# An antibody Fv against a cysteine-rich VLP domain, edit by edit

The target is the cysteine-rich VLP domain-containing protein from Lachnospiraceae.

Target sequence: MPRTEKQGGRICRRCLLYEMAESAEYQNVYAYIEGLDDEIRAPKALYEKRLSCCKSCGMLLSGMCRACGCFVELRAAIAANRCPYEKWQR

Starting antibody Fv, heavy and light chains: VH: QVQLVQSGAEVKKPGASVKLSCKASGYTFTFYFMHWVRQAPGQSLEWLGWISPFAGVAQYSQKFQDRVTITRDTSARTSYMELSSLRSGDTAVYFCARGYNFIDGSPLDYWGKGTLVTVSS VL: DIQMTQSPDSLAVSLGERATINCKSSQSLLPYGSGYNSLAWYQQKPGQPPKVLIYWASKRASGVPDRFSASGSGTDFTLTISSLQAADVAVYYCHQSLLQPWTFGQGTKVEIK

The two are predicted to dock like this:
Amino acid sequence: MPRTEKQGGRICRRCLLYEMAESAEYQNVYAYIEGLDDEIRAPKALYEKRLSCCKSCGMLLSGMCRACGCFVELRAAIAANRCPYEKWQR
Amino acid sequence: QVQLVQSGAEVKKPGASVKLSCKASGYTFTFYFMHWVRQAPGQSLEWLGWISPFAGVAQYSQKFQDRVTITRDTSARTSYMELSSLRSGDTAVYFCARGYNFIDGSPLDYWGKGTLVTVSS
Amino acid sequence: DIQMTQSPDSLAVSLGERATINCKSSQSLLPYGSGYNSLAWYQQKPGQPPKVLIYWASKRASGVPDRFSASGSGTDFTLTISSLQAADVAVYYCHQSLLQPWTFGQGTKVEIK
Repeated sequence: MPRTEKQGGRICRRCLLYEMAESAEYQNVYAYIEGLDDEIRAPKALYEKRLSCCKSCGMLLSGMCRACGCFVELRAAIAANRCPYEKWQR
Repeated sequence: QVQLVQSGAEVKKPGASVKLSCKASGYTFTFYFMHWVRQAPGQSLEWLGWISPFAGVAQYSQKFQDRVTITRDTSARTSYMELSSLRSGDTAVYFCARGYNFIDGSPLDYWGKGTLVTVSS
Repeated sequence: DIQMTQSPDSLAVSLGERATINCKSSQSLLPYGSGYNSLAWYQQKPGQPPKVLIYWASKRASGVPDRFSASGSGTDFTLTISSLQAADVAVYYCHQSLLQPWTFGQGTKVEIK
């Protein structure tokens, strides 16, 4: 089902990629996250904490961090990653 | 199979610009970063910058920031690197390489064969 | 910038013997003291692009033979070829990806004695 959140022109400054679920990029990113080994994957609580930080960050644009150029859901899902703007330490 | 196919050798005069291309195949172009790295004859490798093909966001080595531009065309699955105001010290083999920037510390796992750029008067 | 210094600059080793290459960074490559060391090793043969051997300081890349191993953390890193073969004649580079600009060591040339 398409999400009802505003998605006009693929620009949403407060959207995570999950919230833009009808985009083709969502399926590829989600499949990649689901395929991560448990030893690499961030624990759920850490993942959610990181995404909360990214959702309020000025660098977020349509699910992407403009500082690292990556989907924030991908970066946040990897336990060893760090935020290039230090919005989250761990 | 992952392949990075680079454009052919270039001979340029000082002061000119060069624009090199790197066409990717065998993987989802928008999920991986493209890095550009050069190697002068007999020297070590020197990182120039990277681009995220999905976002079109690029970052550059400070040494080259005023002269290098990295771009991409997602429909052509191609990254471009342009270096302006060429000088003899820019003579090098220029490589493109794929990176997993979404995982800190990950390597440049696939490289193009390189493009020789020769700058001579 | 993070400086990467390799030793030795060149190394001659008999077939079947051990080759050891050292790399030192000007600052720690282990972010927060608990992540992955942002250190990789590349092999480059004449006329070819580099090929990744090791990343995260000690993890062998796919398809890299078991005779290649690496260790180290923080600022001091080592690549070891346990039994040198003719195919291993190349220049080896360490590489940091912690802070931009990403930098390489000056290279170590490995030859058969």

Residues are numbered sequentially along each chain shown. Structures and outcomes alike are computed, not measured: the effect of each edit is inferred from how a structure prediction model scores the interface.

## Round 1: heavy-chain Phe54Asp

The first edit, Phe54Asp, falls in CDR-H2 of the heavy chain. Predicted affinity decreases sharply, and the starting design remains the incumbent. Phe54 lies against the target's Glu25, Met64 and Phe71, a mostly greasy patch with one acid at its edge. With Asp54 the model finds no placement it trusts, so there are no new contacts to read. A likely reason is charge: a carboxylate gains nothing from Met64 and Phe71, and it shares its negative sign with Glu25.

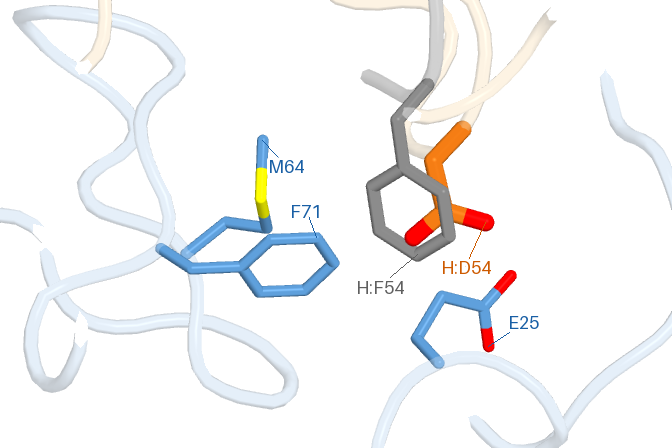
Close-up of heavy-chain Phe54Asp with target residues Glu25, Met64 and Phe71; the old side chain is gray, the new one orange and the target blue. Dashes in these pictures mark polar contacts in a single prediction; some don't hold up in repeat predictions, and the text doesn't count them.

## Round 2: heavy-chain Phe54Val

The same position now takes a small hydrophobic side chain, Phe54Val. The score hardly moves, so the incumbent keeps Phe54. Val54 still touches the target's Glu25 and Phe71 but no longer reaches Met64. Presumably its hydrophobic character preserves enough of the contact to offset the lost bulk.

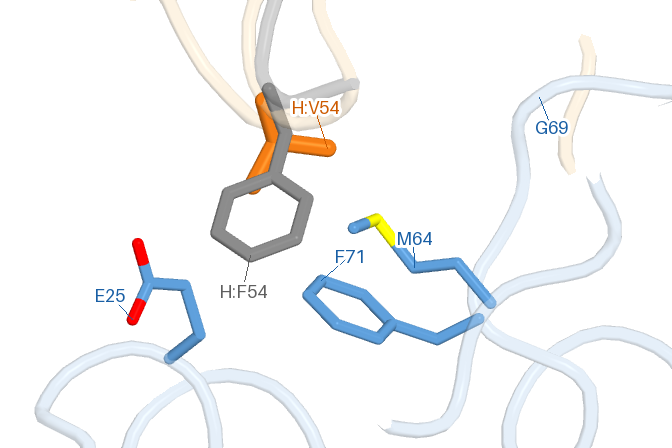
Close-up of heavy-chain Phe54Val with target residues Glu25, Met64, Gly69 and Phe71.

## Round 3: heavy-chain Phe102Ser

Phe102Ser moves to CDR-H3, the heavy chain's central loop. It is inferior by the score and is not carried forward. In the incumbent, the Phe102 ring sits against the target's Tyr32, Cys70 and Leu74, while its backbone hydrogen-bonds to Asn81. The serine variant has no reliably predicted pose. Serine is small and polar, so it probably cannot replace the contact area that the ring supplies.

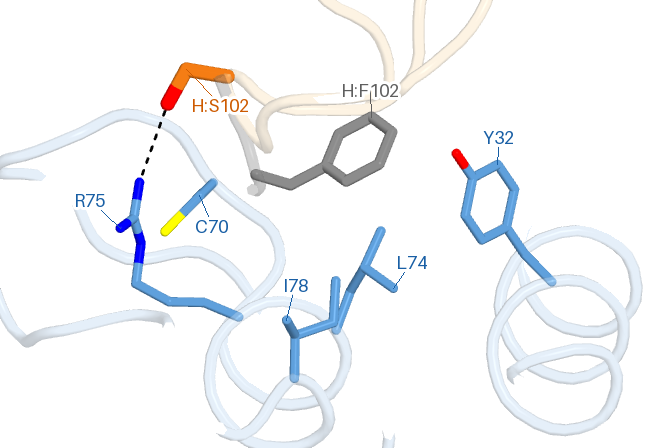
Close-up of heavy-chain Phe102Ser with target residues Tyr32, Cys70, Leu74, Arg75 and Ile78.

## Round 4: heavy-chain Phe54Lys

Back in CDR-H2, Phe54Lys puts a positive charge near the target's Glu25. The edit is predicted to impair binding, and Phe54 stays. One might expect lysine to pair with that glutamate, but the model offers no dependable pose in which it does. The inference is that any charge is poorly suited to a site also lined by Met64 and Phe71, whatever its sign.

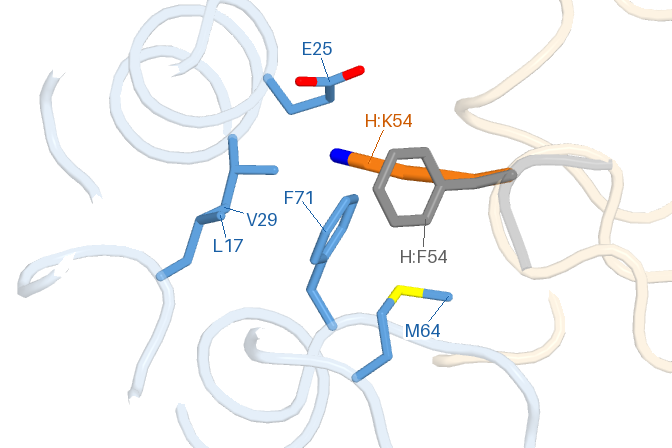
Close-up of heavy-chain Phe54Lys, laid onto the earlier design's pose, with target residues Leu17, Glu25, Val29, Met64 and Phe71.

## Round 5: heavy-chain Phe31Met

Phe31Met is in CDR-H1. Predicted affinity is essentially unchanged, and the incumbent stands. Phe31 touches the target's Asn28 and Val29; Met31 keeps Val29, gives up Asn28 and picks up Tyr32. Meanwhile, heavy-chain Phe102 loses its own contact with Tyr32. Both side chains are large and hydrophobic, which may be why the exchange comes out even.

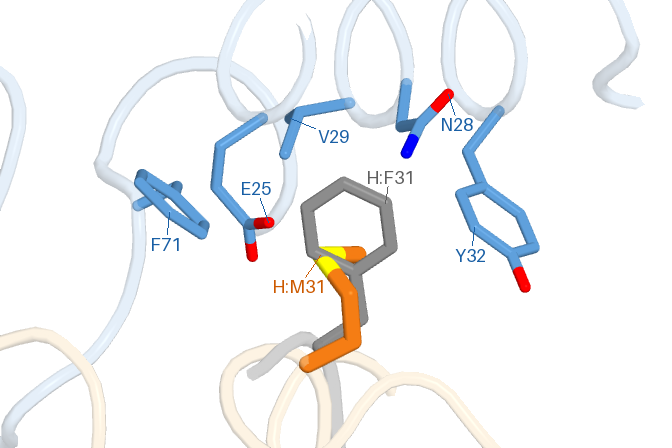
Close-up of heavy-chain Phe31Met with target residues Glu25, Asn28, Val29, Tyr32 and Phe71.

## Round 6: heavy-chain Phe102His

CDR-H3 position 102 is edited again, this time as Phe102His. The edit is predicted to improve binding, and His102 enters the incumbent. The new ring keeps its contacts with the target's Cys70 and Leu74, and the backbone hydrogen bond to Asn81 survives. Contact with Tyr32 passes to a neighbor, heavy-chain Tyr100. Histidine is aromatic like phenylalanine but smaller and more polar, a combination that seems to suit this spot.

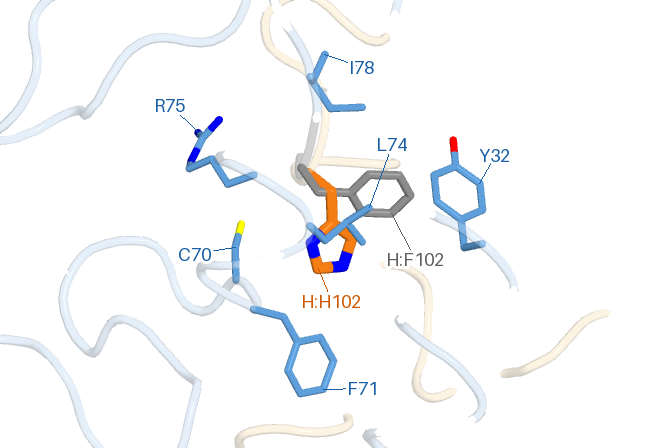
Close-up of heavy-chain Phe102His with target residues Tyr32, Cys70, Phe71, Leu74, Arg75 and Ile78.

## Round 7: light-chain Leu98Met

Leu98Met is the first light-chain edit, in CDR-L3. It makes no real difference by the score, so Leu98 is retained. Both residues lie against the target's Arg82 and hydrogen-bond to it through their own backbone, a bond that need not depend on the side chain. Elsewhere, light-chain Tyr32 gains contacts with the target's Gln89 and Arg90, while heavy-chain Phe31 loses one with the target's Tyr32. These shifts bring no net predicted benefit.

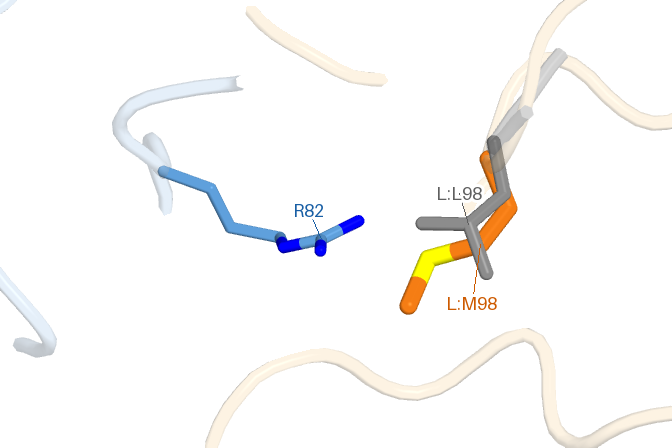
Close-up of light-chain Leu98Met with target residue Arg82.

## Round 8: heavy-chain Asp104Tyr

Asp104Tyr replaces an acid in CDR-H3. Predicted affinity falls by a large margin, and the incumbent keeps Asp104. That aspartate forms a salt bridge with the target's Arg75, and its side chain hydrogen-bonds to the backbone of Arg82. It also touches Asn81 and hydrogen-bonds to it through its own backbone. No confident arrangement emerges for Tyr104. Tyrosine carries no negative charge to answer Arg75, which plausibly accounts for much of the loss.

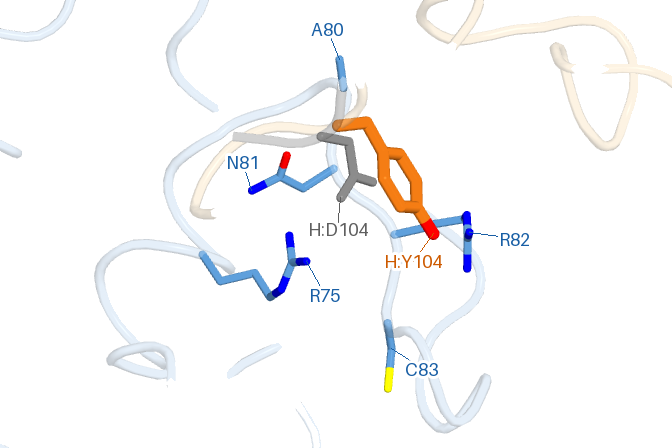
Close-up of heavy-chain Asp104Tyr, laid onto the earlier design's pose, with target residues Arg75, Ala80, Asn81, Arg82 and Cys83.

## Round 9: heavy-chain Asp104Gly

At the same position, Asp104Gly removes the side chain altogether. This too is far inferior by the score, and Asp104 remains. Glycine still has a backbone that could in principle bond to the target's Asn81, yet the model is not confident of any pose. Taken with the tyrosine result, this suggests that the aspartate's charged side chain is what matters, not just the space it fills.

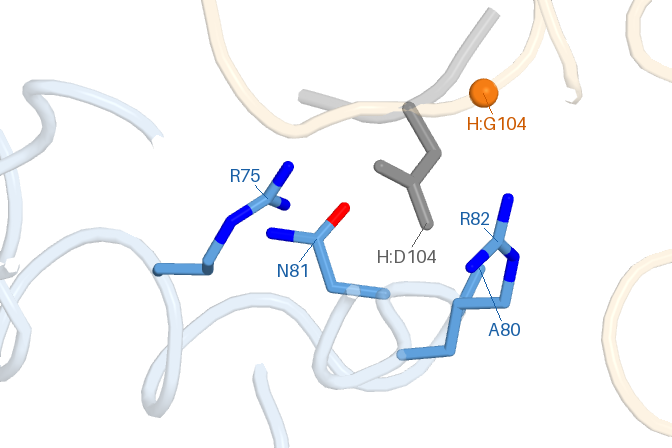
Close-up of heavy-chain Asp104Gly, laid onto the earlier design's pose, with target residues Arg75, Ala80, Asn81 and Arg82.

## Round 10: heavy-chain His102Leu

His102Leu tests an aliphatic side chain at the position that changed in round 6. Predicted binding is severely impaired, and His102 stays. The histidine's contacts with the target's Cys70 and Leu74 have no trustworthy counterpart in the variant. Leucine is hydrophobic but neither aromatic nor polar, so grease alone is apparently not enough here.

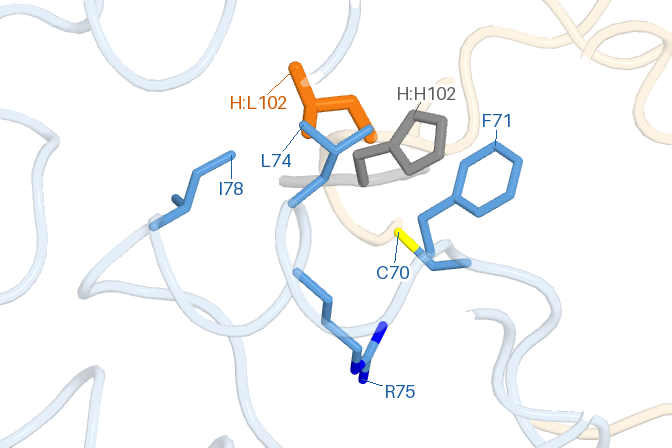
Close-up of heavy-chain His102Leu with target residues Cys70, Phe71, Leu74, Arg75 and Ile78.

## Round 11: heavy-chain Tyr100Pro

Tyr100Pro lies two residues earlier in CDR-H3. Predicted affinity decreases, and the incumbent is unchanged. Tyr100 rests against the target's Tyr32, whereas Pro100 makes no lasting contact and the whole pose shifts. His102 turns to Tyr32, touching it and hydrogen-bonding to it, but loses Cys70; heavy-chain Trp50 loses Cys68. Proline lacks the aromatic ring and stiffens the backbone, and either could contribute to the loss.

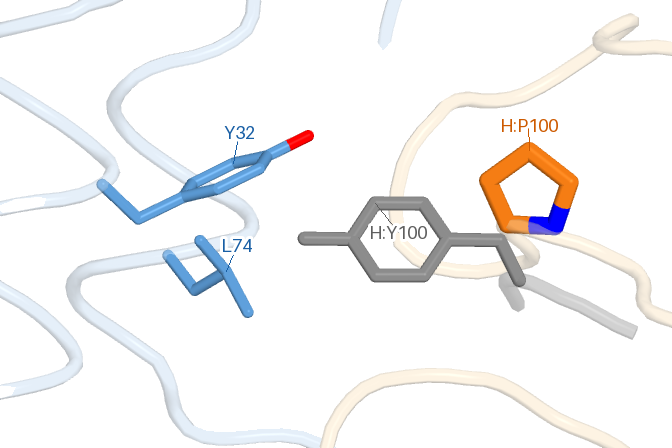
Close-up of heavy-chain Tyr100Pro with target residues Tyr32 and Leu74.

## Round 12: heavy-chain Phe54Tyr

Phe54Tyr returns to CDR-H2 and adds a single hydroxyl to the ring. It is superior by the score, and Tyr54 joins His102 in the incumbent. The contacts with the target's Glu25, Met64 and Phe71 all persist, and the side chain gains a hydrogen bond to the backbone of Ser62. The gain probably comes from that added polar contact, since the aromatic packing is kept.

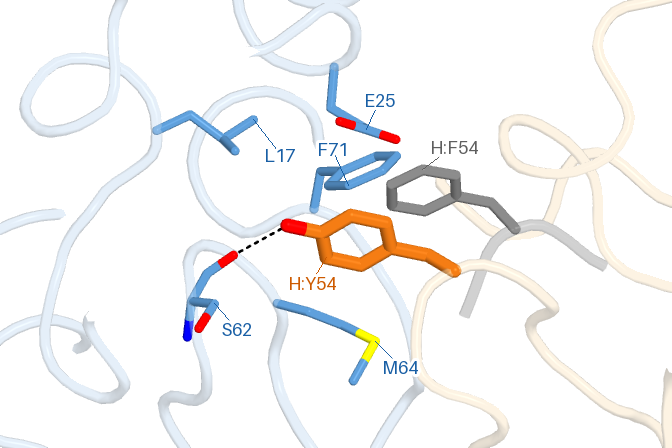
Close-up of heavy-chain Phe54Tyr with target residues Leu17, Glu25, Ser62, Met64 and Phe71.

## Round 13: heavy-chain Ala55Leu

Next door in CDR-H2, Ala55Leu enlarges a small side chain. The edit is predicted to improve binding, and Leu55 is carried forward. Ala55 touches only Met64 of the target; Leu55 keeps that contact and adds Leu61. Heavy-chain Gln59 also gains a hydrogen bond to the target's Tyr85. The simplest reading is that a larger hydrophobic side chain covers more of a hydrophobic surface.

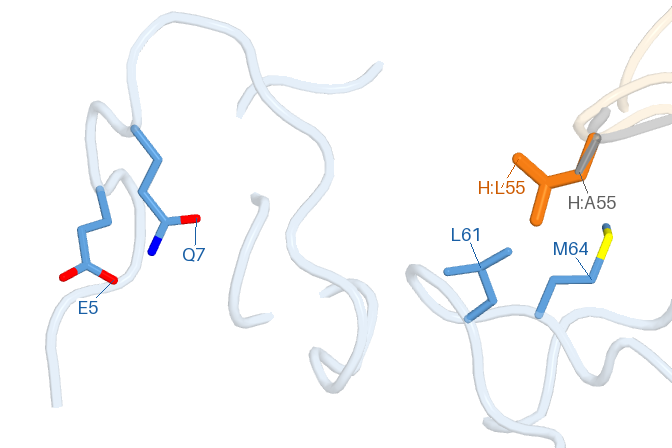
Close-up of heavy-chain Ala55Leu with target residues Glu5, Gln7, Leu61 and Met64.

## Round 14: light-chain Leu98Glu

Leu98Glu brings a negative charge to CDR-L3. The result is level with the incumbent, which keeps Leu98. The backbone hydrogen bond from Leu98 to the target's Arg82 gives way to a salt bridge between Glu98 and the same arginine. Heavy-chain Phe31 loses its contact with Leu74. One polar tie to Arg82 seems to stand in for another, with no net gain.

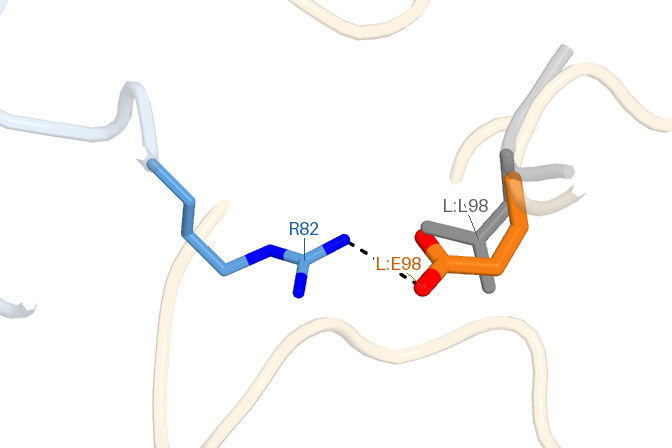
Close-up of light-chain Leu98Glu with target residue Arg82.

## Round 15: light-chain Pro31Asn

Pro31Asn is in CDR-L1. Predicted affinity decreases greatly, and Pro31 stays. The proline lies against the target's Arg82; Asn31 instead hydrogen-bonds through its side chain to the backbone of Ala80. On the heavy chain, Trp50 loses Cys68, Val57 loses Gly69 and Gln59 loses its bond to Tyr85. The local swap looks nearly even, so the contacts do not fully explain so large a drop.

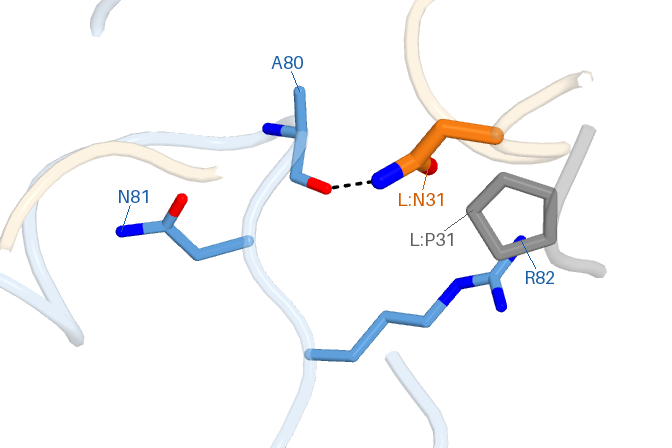
Close-up of light-chain Pro31Asn with target residues Ala80, Asn81 and Arg82.

## Round 16: heavy-chain Tyr54His

Tyr54His offers CDR-H2 a smaller, polar ring. It is far inferior by the score, and Tyr54 is kept. His54 still meets the target's Glu25 and Phe71 but loses Met64 and the hydrogen bond to the backbone of Ser62. The pose shifts as well, costing Gln59 its bond to Tyr85, heavy-chain Ile103 its contact with Tyr32, and light-chain Leu98 its backbone bond to Arg82. Histidine's smaller size may leave it short of what tyrosine reaches.

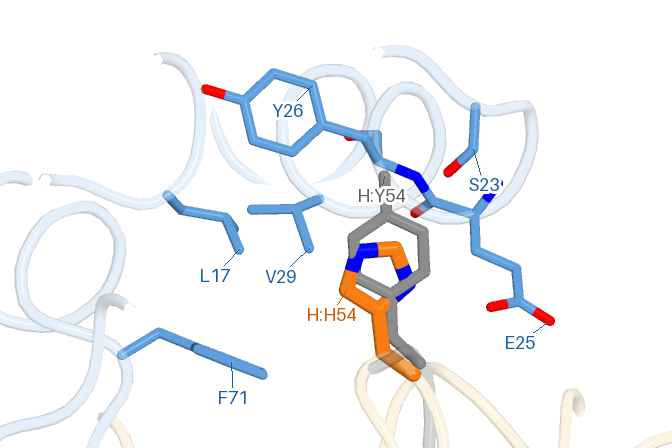
Close-up of heavy-chain Tyr54His, with the old binder laid onto the new pose, and target residues Leu17, Ser23, Glu25, Tyr26, Val29 and Phe71.

## Round 17: heavy-chain Tyr54Ala

Tyr54Ala trims the same side chain to a methyl group. Predicted binding is again strongly impaired, and the incumbent holds. Ala54 makes only marginal contact with the target's Glu25 and Val29. The binder resettles: heavy-chain Phe33 gains Met64 and Phe71, and Ser52 gains Phe71, while Phe31 loses Val29, Phe71 and Leu74. These replacements evidently do not make up for the missing tyrosine.

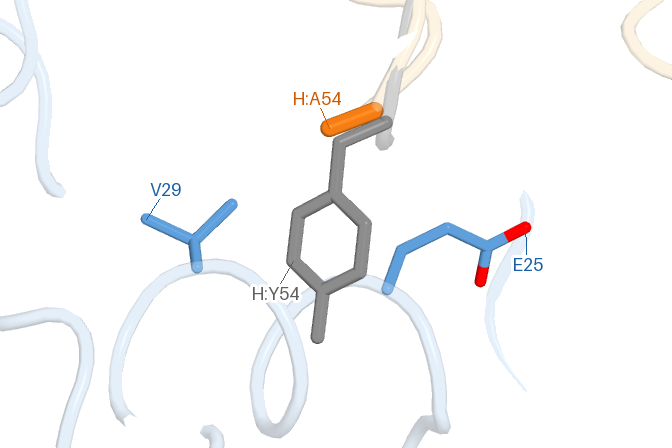
Close-up of heavy-chain Tyr54Ala, with the old binder laid onto the new pose, and target residues Glu25 and Val29.

## The resulting design

The best design carries three heavy-chain edits, Phe102His, Phe54Tyr and Ala55Leu. It scores far above the starting antibody, though the model is only moderately confident in its interface.

Final antibody Fv, heavy and light chains: VH: QVQLVQSGAEVKKPGASVKLSCKASGYTFTFYFMHWVRQAPGQSLEWLGWISPYLGVAQYSQKFQDRVTITRDTSARTSYMELSSLRSGDTAVYFCARGYNHIDGSPLDYWGKGTLVTVSS VL: DIQMTQSPDSLAVSLGERATINCKSSQSLLPYGSGYNSLAWYQQKPGQPPKVLIYWASKRASGVPDRFSASGSGTDFTLTISSLQAADVAVYYCHQSLLQPWTFGQGTKVEIK

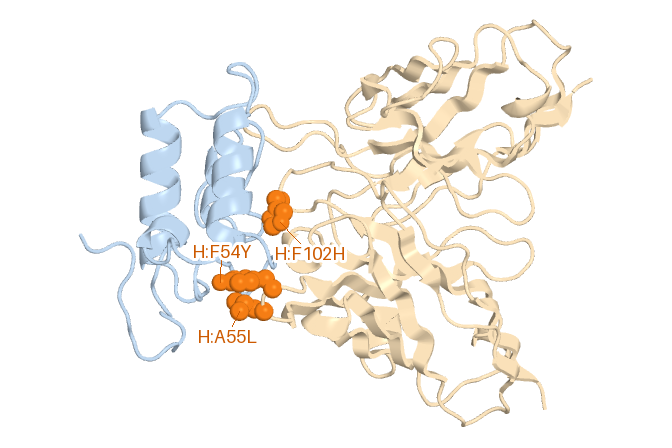
The whole final complex, with the target in pale blue, the binder in pale orange and the side chains that differ from the start as orange spheres.

## What this target wants from a binder

The predictions favor a heavy chain that does most of the work. At position 54, facing Glu25, Met64 and Phe71, they favor a large aromatic side chain with a hydroxyl that can reach the backbone of Ser62. Valine matches phenylalanine there, but aspartate and lysine both fall behind it, and histidine and alanine fall far behind tyrosine. At neighboring position 55, leucine beats alanine beside Leu61 and Met64.

In CDR-H3, position 102 favors a polar aromatic ring near Cys70 and Leu74: histidine outscores phenylalanine, while serine and leucine lose to the residues they replace. Position 104 calls for an acid opposite Arg75, since neither tyrosine nor glycine is tolerated. Tyr100, against Tyr32, is better kept than replaced by proline, though only that one substitution speaks to it.

Other positions are more forgiving. Heavy-chain 31 accepts phenylalanine or methionine, and light-chain 98 accepts leucine, methionine or glutamate near Arg82. Light-chain Pro31 is best left alone, at least in preference to asparagine, for reasons the contacts leave partly open. The main things to avoid are charge at heavy-chain 54, loss of the acid at 104, and loss of the ring at 102.